Tuning a minibinder against a Burkholderiales acyl carrier protein

The starting design is a 71-residue minibinder that lays its second and third helices against an acyl carrier protein from Burkholderiales. All structures and binding outcomes here come from computation, and none has been measured.

Target sequence: MEYQTRVIQLVTEALQTAKTVTPSKLLVEELGFDSIGLLELMASVEDEFDMIVTLDEARAIRSVQQLIDAVRRHLATLVAPQAAGGAHVFAG

Starting binder: MSRAERIFLRVLDYIAEKGFPPLFNPGFIRELYKRIEFLVDDGFSDDEIMEIMKKFVDRRYAIFVRREARQ

Co-folded model of the target and the binder:
């Protein structure tokens, strides 16, 4: 759950101008990311979560929710092969 | 040579000068070029693109170092 807040923070910091970032927002059409902004955002996510995002993957990420989902999938591979949907099972 | 190729060579020189040779793998090299082309299409200056690519390279190397440290 904290990772969702961190992703939203990273998106907000990358924009500097948008005040409301919600999971449903489209990165390009609604939040106004250009190519530099998108790549800087992906770089920030990679650094924060120690993950690798290729350009093709970055271009496929259209919404904030999809970015959150990509981070969730990465974090799930670090903890266990089990689905991240069981987050309520773990305290930590 | 094309604008993207010129910038690409500058980025490779940067990687070499910084001492990041582990980033000289074919997958990463292809990724560099694709990102440069993506930025060139949006009308940024060469220097703007170089600054973005230097940051990208630095960040990917930092990830590499962190992962190597875990071994």
């Amino acid at each position: 759950m904290e990772y969702q807040t961190r992703v939203i923070q990273l998106v907000t910091e990358a924009l500097q101008t948008a005040k409301t970032v919600t999971p449903s927002k489209l990165l390009v059409e609604e939040l106004g990311f250009d190519s530099i902004g998108l790549l800087e955002l992906m770089a920030s996510v990679e650094d924060e979560f120690d993950m690798i995002v290729t350009l093709d993957e970055a271009r496929a990420i259209r919404s904030v929710q999809q970015l959150i989902d990509a981070v969730r999938r990465h974090l799930a591979t670090l903890v266990a092969p089990q689905a991240a949907g069981g987050a309520h099972v773990f305290a930590g | 040579m094309s604008r993207a190729e010129r910038i690409f060579l500058r980025v490779l020189d940067y990687i070499a000068e910084k001492g990041f040779p582990p980033l000289f793998n074919p997958g990463f090299i292809r990724e560099l070029y694709k990102r440069i082309e993506f930025l060139v299409d949006d009308g940024f200056s060469d220097d703007e693109i170089m600054e973005i690519m230097k940051k990208f390279v630095d960040r990917r190397y930092a990830i590499f170092v962190r992962r190597e440290a875990r071994q």

On helix 2, binder Phe38 and Leu39 cover a patch formed by target Ser35, Leu39 and Leu55. Helix 3 presents arginines to target Glu46 and Asp50. Each variant is compared with the parent sequence, the best design so far, and its mutations carry forward only if it outperforms that parent. All mutations are in the binder.

What happens on mutating arginine 67 to histidine? Prediction: The change is harmless. This helix 3 position gives up a salt bridge and a backbone hydrogen bond to target Asp50, suggesting that both are dispensable.

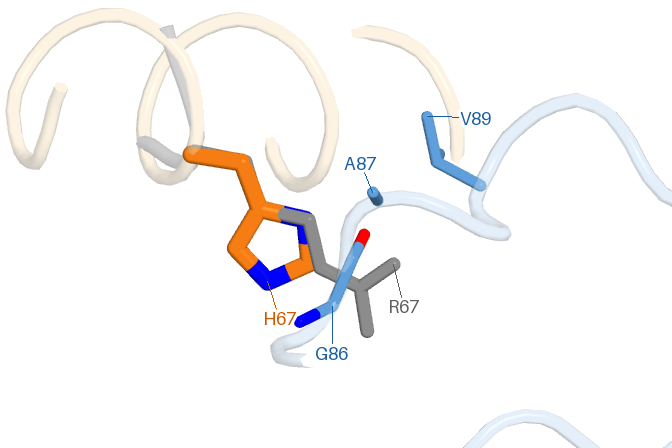
Arginine 67 to histidine near target Gly86, Ala87 and Val89, with the old binder laid onto the new pose, the old side chain gray, the new one orange and target residues blue. Here and below, any dashes link polar atoms that lie close in one sampled model; a bond that most other predictions lack is treated as absent in the text.

What about aspartate 42 to histidine, arginine 60 to phenylalanine and arginine 67 to glutamate? Prediction: A large loss follows. In the parent, these positions bond to target Ser35, Glu46 and Asp50, respectively. The variant has no reliable placement, and the blame cannot be divided.

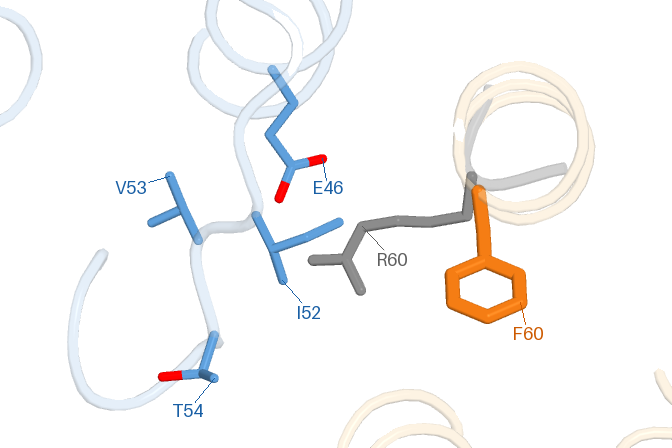
Arginine 60 to phenylalanine, laid onto the earlier pose beside target Glu46, Ile52 and Val53.

How does phenylalanine 56 to methionine fare? Prediction: It underperforms in silico. Binder Phe56, in helix 3, has no lasting target contact, yet the pose becomes uncertain without it. The contacts do not explain this.

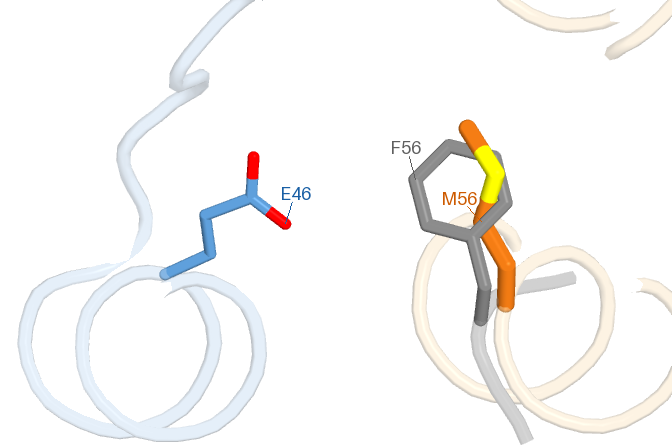
Phenylalanine 56 to methionine near target Glu46.

What follows from glutamate 31 to serine? Prediction: The variant is expected to be a much weaker binder. In helix 2, Glu31 rests against target Thr54 and Leu55 and hydrogen-bonds to the latter's backbone. Serine may be too short to do the same, though its pose is unresolved.

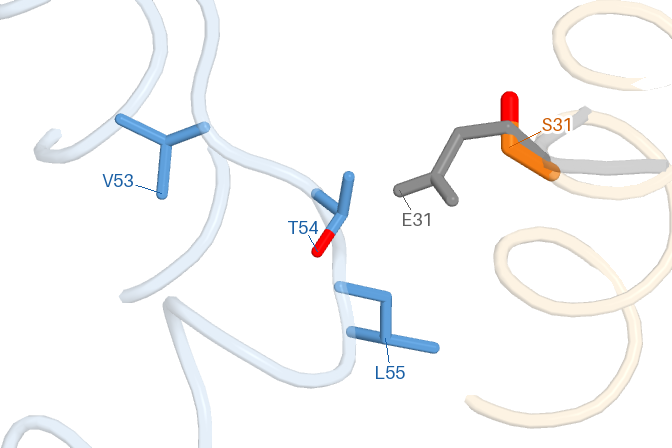
Glutamate 31 to serine, laid onto the earlier pose beside target Val53, Thr54 and Leu55.

What does arginine 60 to phenylalanine do alone? Prediction: It is very harmful. From helix 3, Arg60 pairs with target Glu46, touches target Ile52 and hydrogen-bonds to the backbone of target Val53. Phenylalanine can make neither polar bond, which may be why no dependable pose emerges.

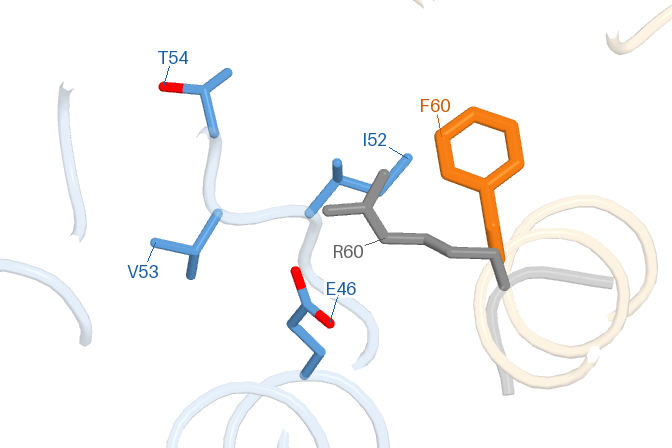
Arginine 60 to phenylalanine near target Glu46, Ile52 and Val53.

How do glycine 27 to glutamate and arginine 67 to histidine fare together? Prediction: The pair outperforms the parent sequence in silico and carries forward. Glu27, in helix 2, reaches target Ala91 where glycine had no contact, while position 67 trades target Asp50 for Phe90. Histidine alone is neutral, which points to the glutamate or the combination.

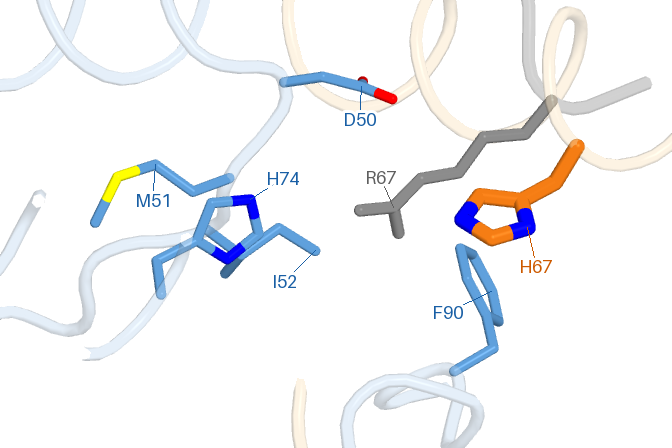
Arginine 67 to histidine near target Asp50, His74 and Phe90.

What about glutamate 31 to tyrosine, aspartate 42 to arginine and phenylalanine 44 to valine? Prediction: This variant underperforms badly. The original residues hold target Leu55, Ser35 and Ile36, respectively. With no trustworthy new pose, the individual effects remain unclear.

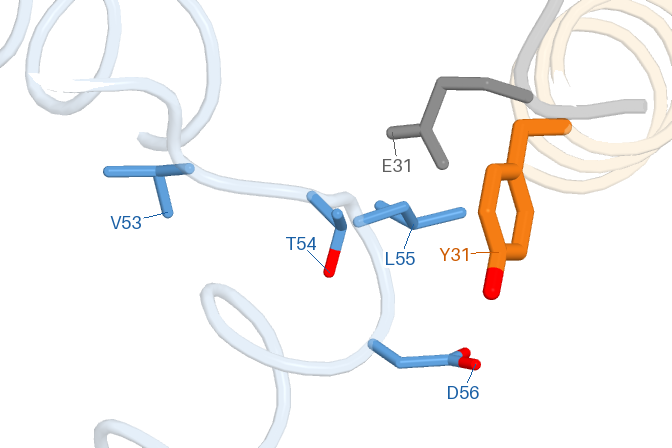
Glutamate 31 to tyrosine, laid onto the earlier pose beside target Thr54, Leu55 and Asp56.

What comes of aspartate 42 to tyrosine with lysine 55 to leucine? Prediction: The loss is large. At the end of helix 2, tyrosine leans on target Ser35 and Ile36 but lacks aspartate's hydrogen bonds to that serine, and the binder shifts. Position 55, in helix 3, has no persistent contact before or after, so the bulky ring is a plausible but unproven cause.

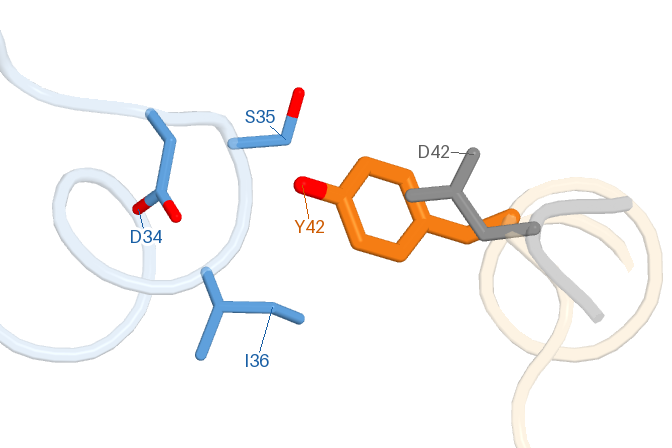
Aspartate 42 to tyrosine near target Asp34, Ser35 and Ile36, with the old binder laid onto the new pose.

How about asparagine 25 to glutamine, glutamate 27 to isoleucine and lysine 34 to tyrosine? Prediction: Much weaker binding is expected. In the parent, loop residue Asn25 has no target partner, Glu27 touches target Ala91, and Lys34 pairs with target Asp56. Removing that salt bridge may matter, but the variant cannot be placed with confidence.

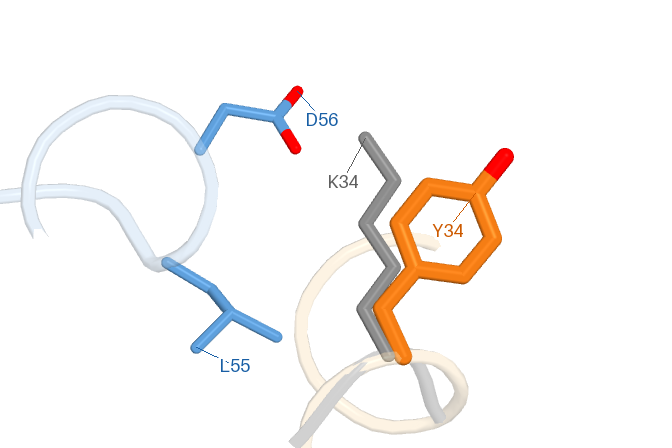
Lysine 34 to tyrosine near target Leu55 and Asp56.

What do asparagine 25 to threonine and isoleucine 49 to valine do? Prediction: Together they are harmful. Neither the loop position nor the helix 3 position holds the target, before or after. Binder Asp42 loses its hydrogen bond to the backbone of target Ser35, suggesting an indirect effect.

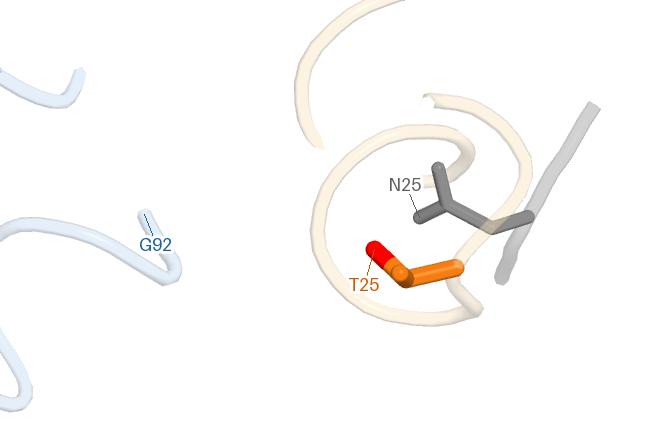
Asparagine 25 to threonine near target Gly92.

What is the effect of isoleucine 52 to glutamine? Prediction: It is helpful and joins the parent sequence. This helix 3 position keeps touching target Ile36 and adds a hydrogen bond to target Glu40, which also gains a salt bridge from binder Lys55. A polar tip seems to suit this boundary between nonpolar and acidic surface.

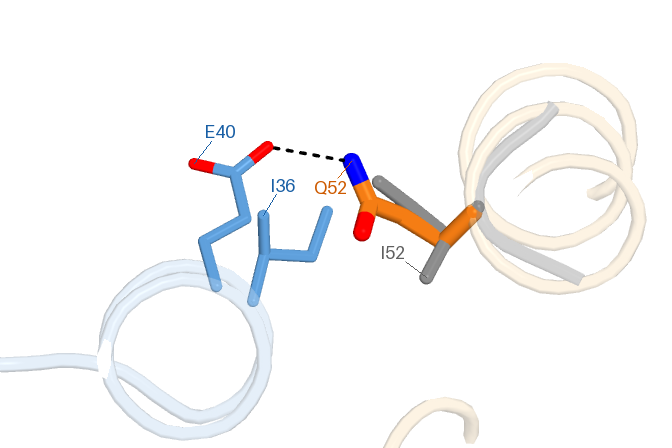
Isoleucine 52 to glutamine near target Ile36 and Glu40.

What about arginine 35 to lysine, phenylalanine 44 to arginine and arginine 60 to tyrosine? Prediction: The combination is very harmful. Binder Arg44 gains a salt bridge to target Asp34, but the pose shifts, Lys35 only grazes the target and Tyr60 disengages. Both original arginines hydrogen-bond to the backbone of target Val53, and their loss probably outweighs the new pairing.

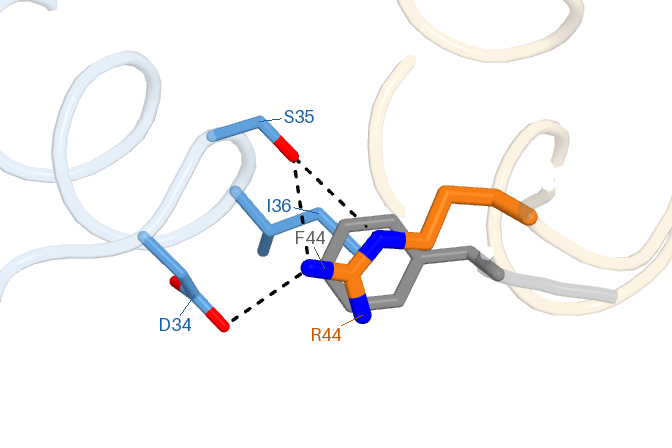
Phenylalanine 44 to arginine near target Asp34, Ser35 and Ile36.

How does phenylalanine 38 to asparagine fare? Prediction: It underperforms by a wide margin. The ring spans target Ser35, Leu38, Leu39, Leu55 and Arg59, while asparagine reaches only the last two. Its hydrogen bond to target Arg59 apparently cannot replace broad hydrophobic packing.

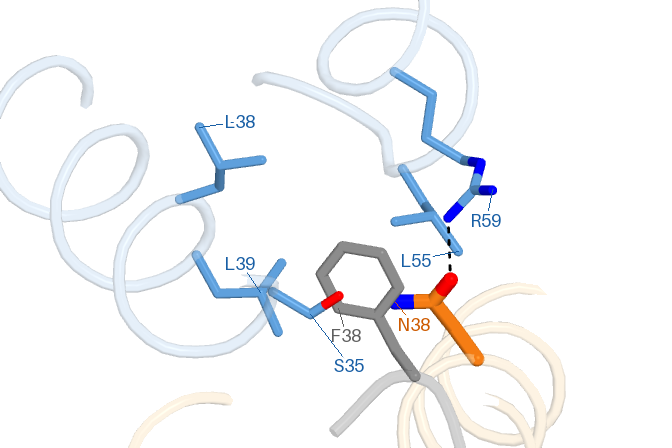
Phenylalanine 38 to asparagine among target Leu38, Leu39, Leu55 and Arg59.

What follows from leucine 39 to isoleucine with arginine 59 to glutamine? Prediction: Little changes, so the parent sequence stays. In helix 3, Gln59 adds hydrogen bonds to target Glu46, Asp47 and the Ala43 backbone. However, binder position 39 lets go of target Ser35, and binder Gln52 of target Glu40, so the effects may cancel.

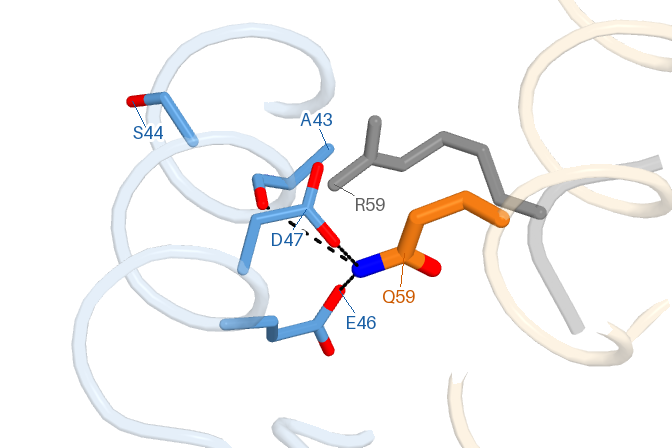
Arginine 59 to glutamine near target Ala43, Glu46 and Asp47.

What does phenylalanine 44 to lysine do? Prediction: The variant is expected to be a stronger binder and becomes the parent sequence. From the loop between helices 2 and 3, lysine still lies against target Ile36 and turns simple contact with target Asp34 into a salt bridge. Its nonpolar stem and charged tip appear to suit both neighbours.

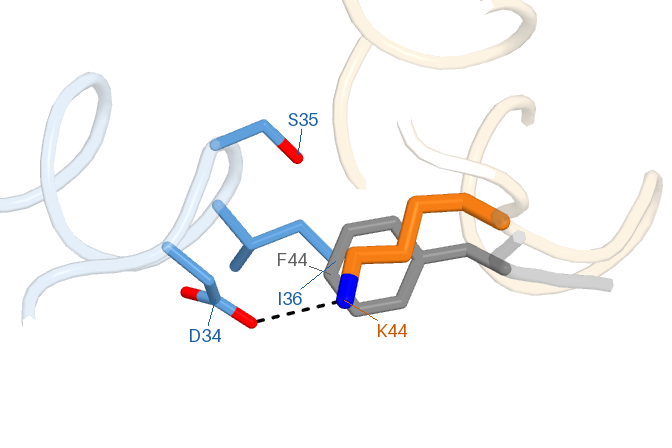
Phenylalanine 44 to lysine near target Asp34, Ser35 and Ile36.

How does leucine 39 to isoleucine fare alone? Prediction: It is a loss. Isoleucine retains contact with target Ile36 and Leu39 but again misses target Ser35. Its branching may fit less well, a cost that binder Gln59 perhaps masks in the earlier pair.

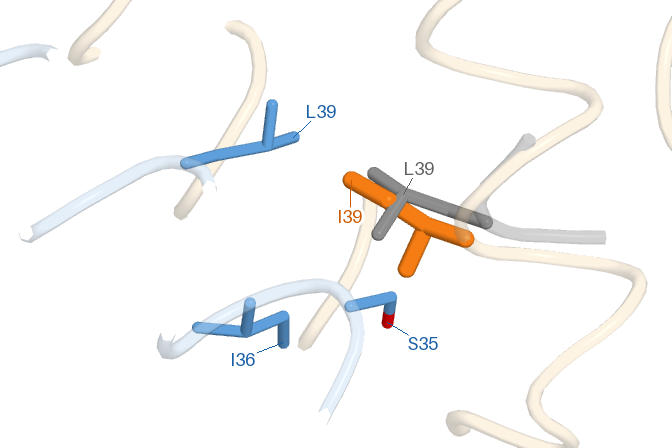
Leucine 39 to isoleucine near target Ser35, Ile36 and Leu39.

What about valine 11 to alanine, lysine 44 to tyrosine and histidine 67 to glutamine? Prediction: Weaker binding is expected. Tyrosine hydrogen-bonds to the backbone of target Ser35 and Ile36 but forfeits the salt bridge to target Asp34. Binder positions 11 and 67 have no stable target contact in either form, so the missing charge is a likely, though not isolated, cause.

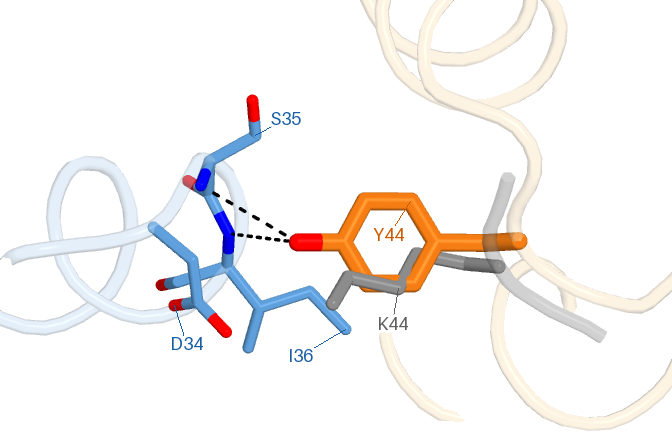
Lysine 44 to tyrosine near target Asp34, Ser35 and Ile36.

What comes of phenylalanine 8 to leucine, glutamate 17 to alanine and proline 21 to glycine? Prediction: They bring a gain, and all carry forward. These positions, in helix 1 and the following loop, stay off the interface. Binder Arg59 acquires a salt bridge to target Glu46, but the contacts do not reveal which mutation helps or how.

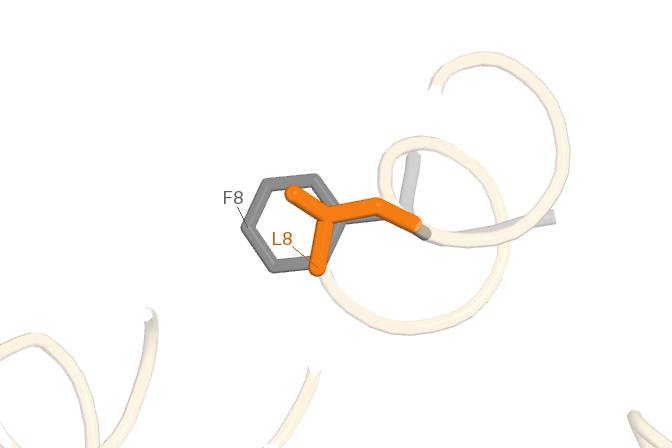
Phenylalanine 8 to leucine, with no target residue near enough to draw.

What is the effect of aspartate 42 to asparagine? Prediction: It underperforms in silico. Asparagine removes a negative charge close to target Asp34, but loses the hydrogen bonds to the side chain and backbone of target Ser35. Those bonds seem to be worth more than relief from the repulsion.

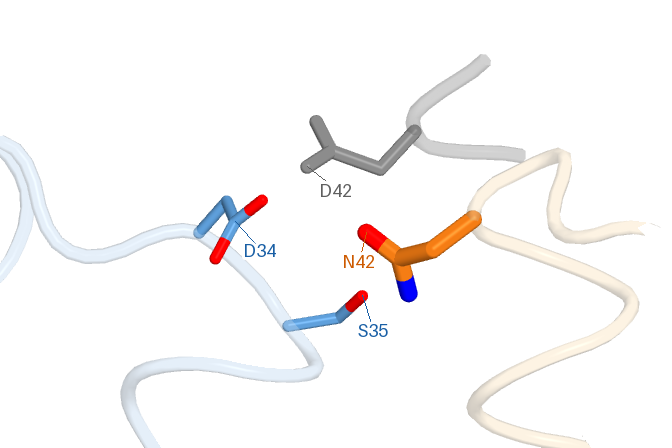
Aspartate 42 to asparagine near target Asp34 and Ser35.

The best design overall carries Leu8, Ala17, Gly21, Glu27, Lys44, Gln52 and His67. It far outperforms the starting design in silico and has a confidently modelled interface, although Glu27 and His67 no longer make steady target contacts.

Final binder: MSRAERILLRVLDYIAAKGFGPLFNPEFIRELYKRIEFLVDDGKSDDEIMEQMKKFVDRRYAIFVRHEARQ

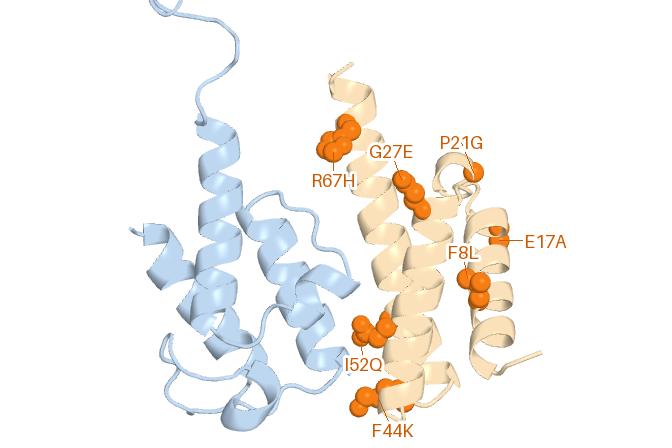
The final complex, with the target pale blue, the binder pale orange and side chains that differ from the start as orange spheres.

Against this target, the predictions favor a hydrophobic centre, with binder Phe38 and Leu39 over the target's leucine patch. Around it, they favor side chains that hydrogen-bond to the target's backbone: binder Glu31 to target Leu55, binder Asp42 to target Ser35, and binder Arg60 and probably Arg35 to target Val53. The acidic rim suits positive charges and hydrogen-bond donors, with binder Lys34 at target Asp56, binder Lys44 at target Asp34, binder Gln52 and Lys55 at target Glu40, and binder Arg59 and Arg60 at target Glu46.

In the binder, the predictions argue against a small polar residue at 31 or 38, isoleucine alone at 39, replacing aspartate at 42, methionine at 56 and an aromatic ring at 60. They favor adding complementary contacts at the rim while keeping the central packing and backbone hydrogen bonds intact.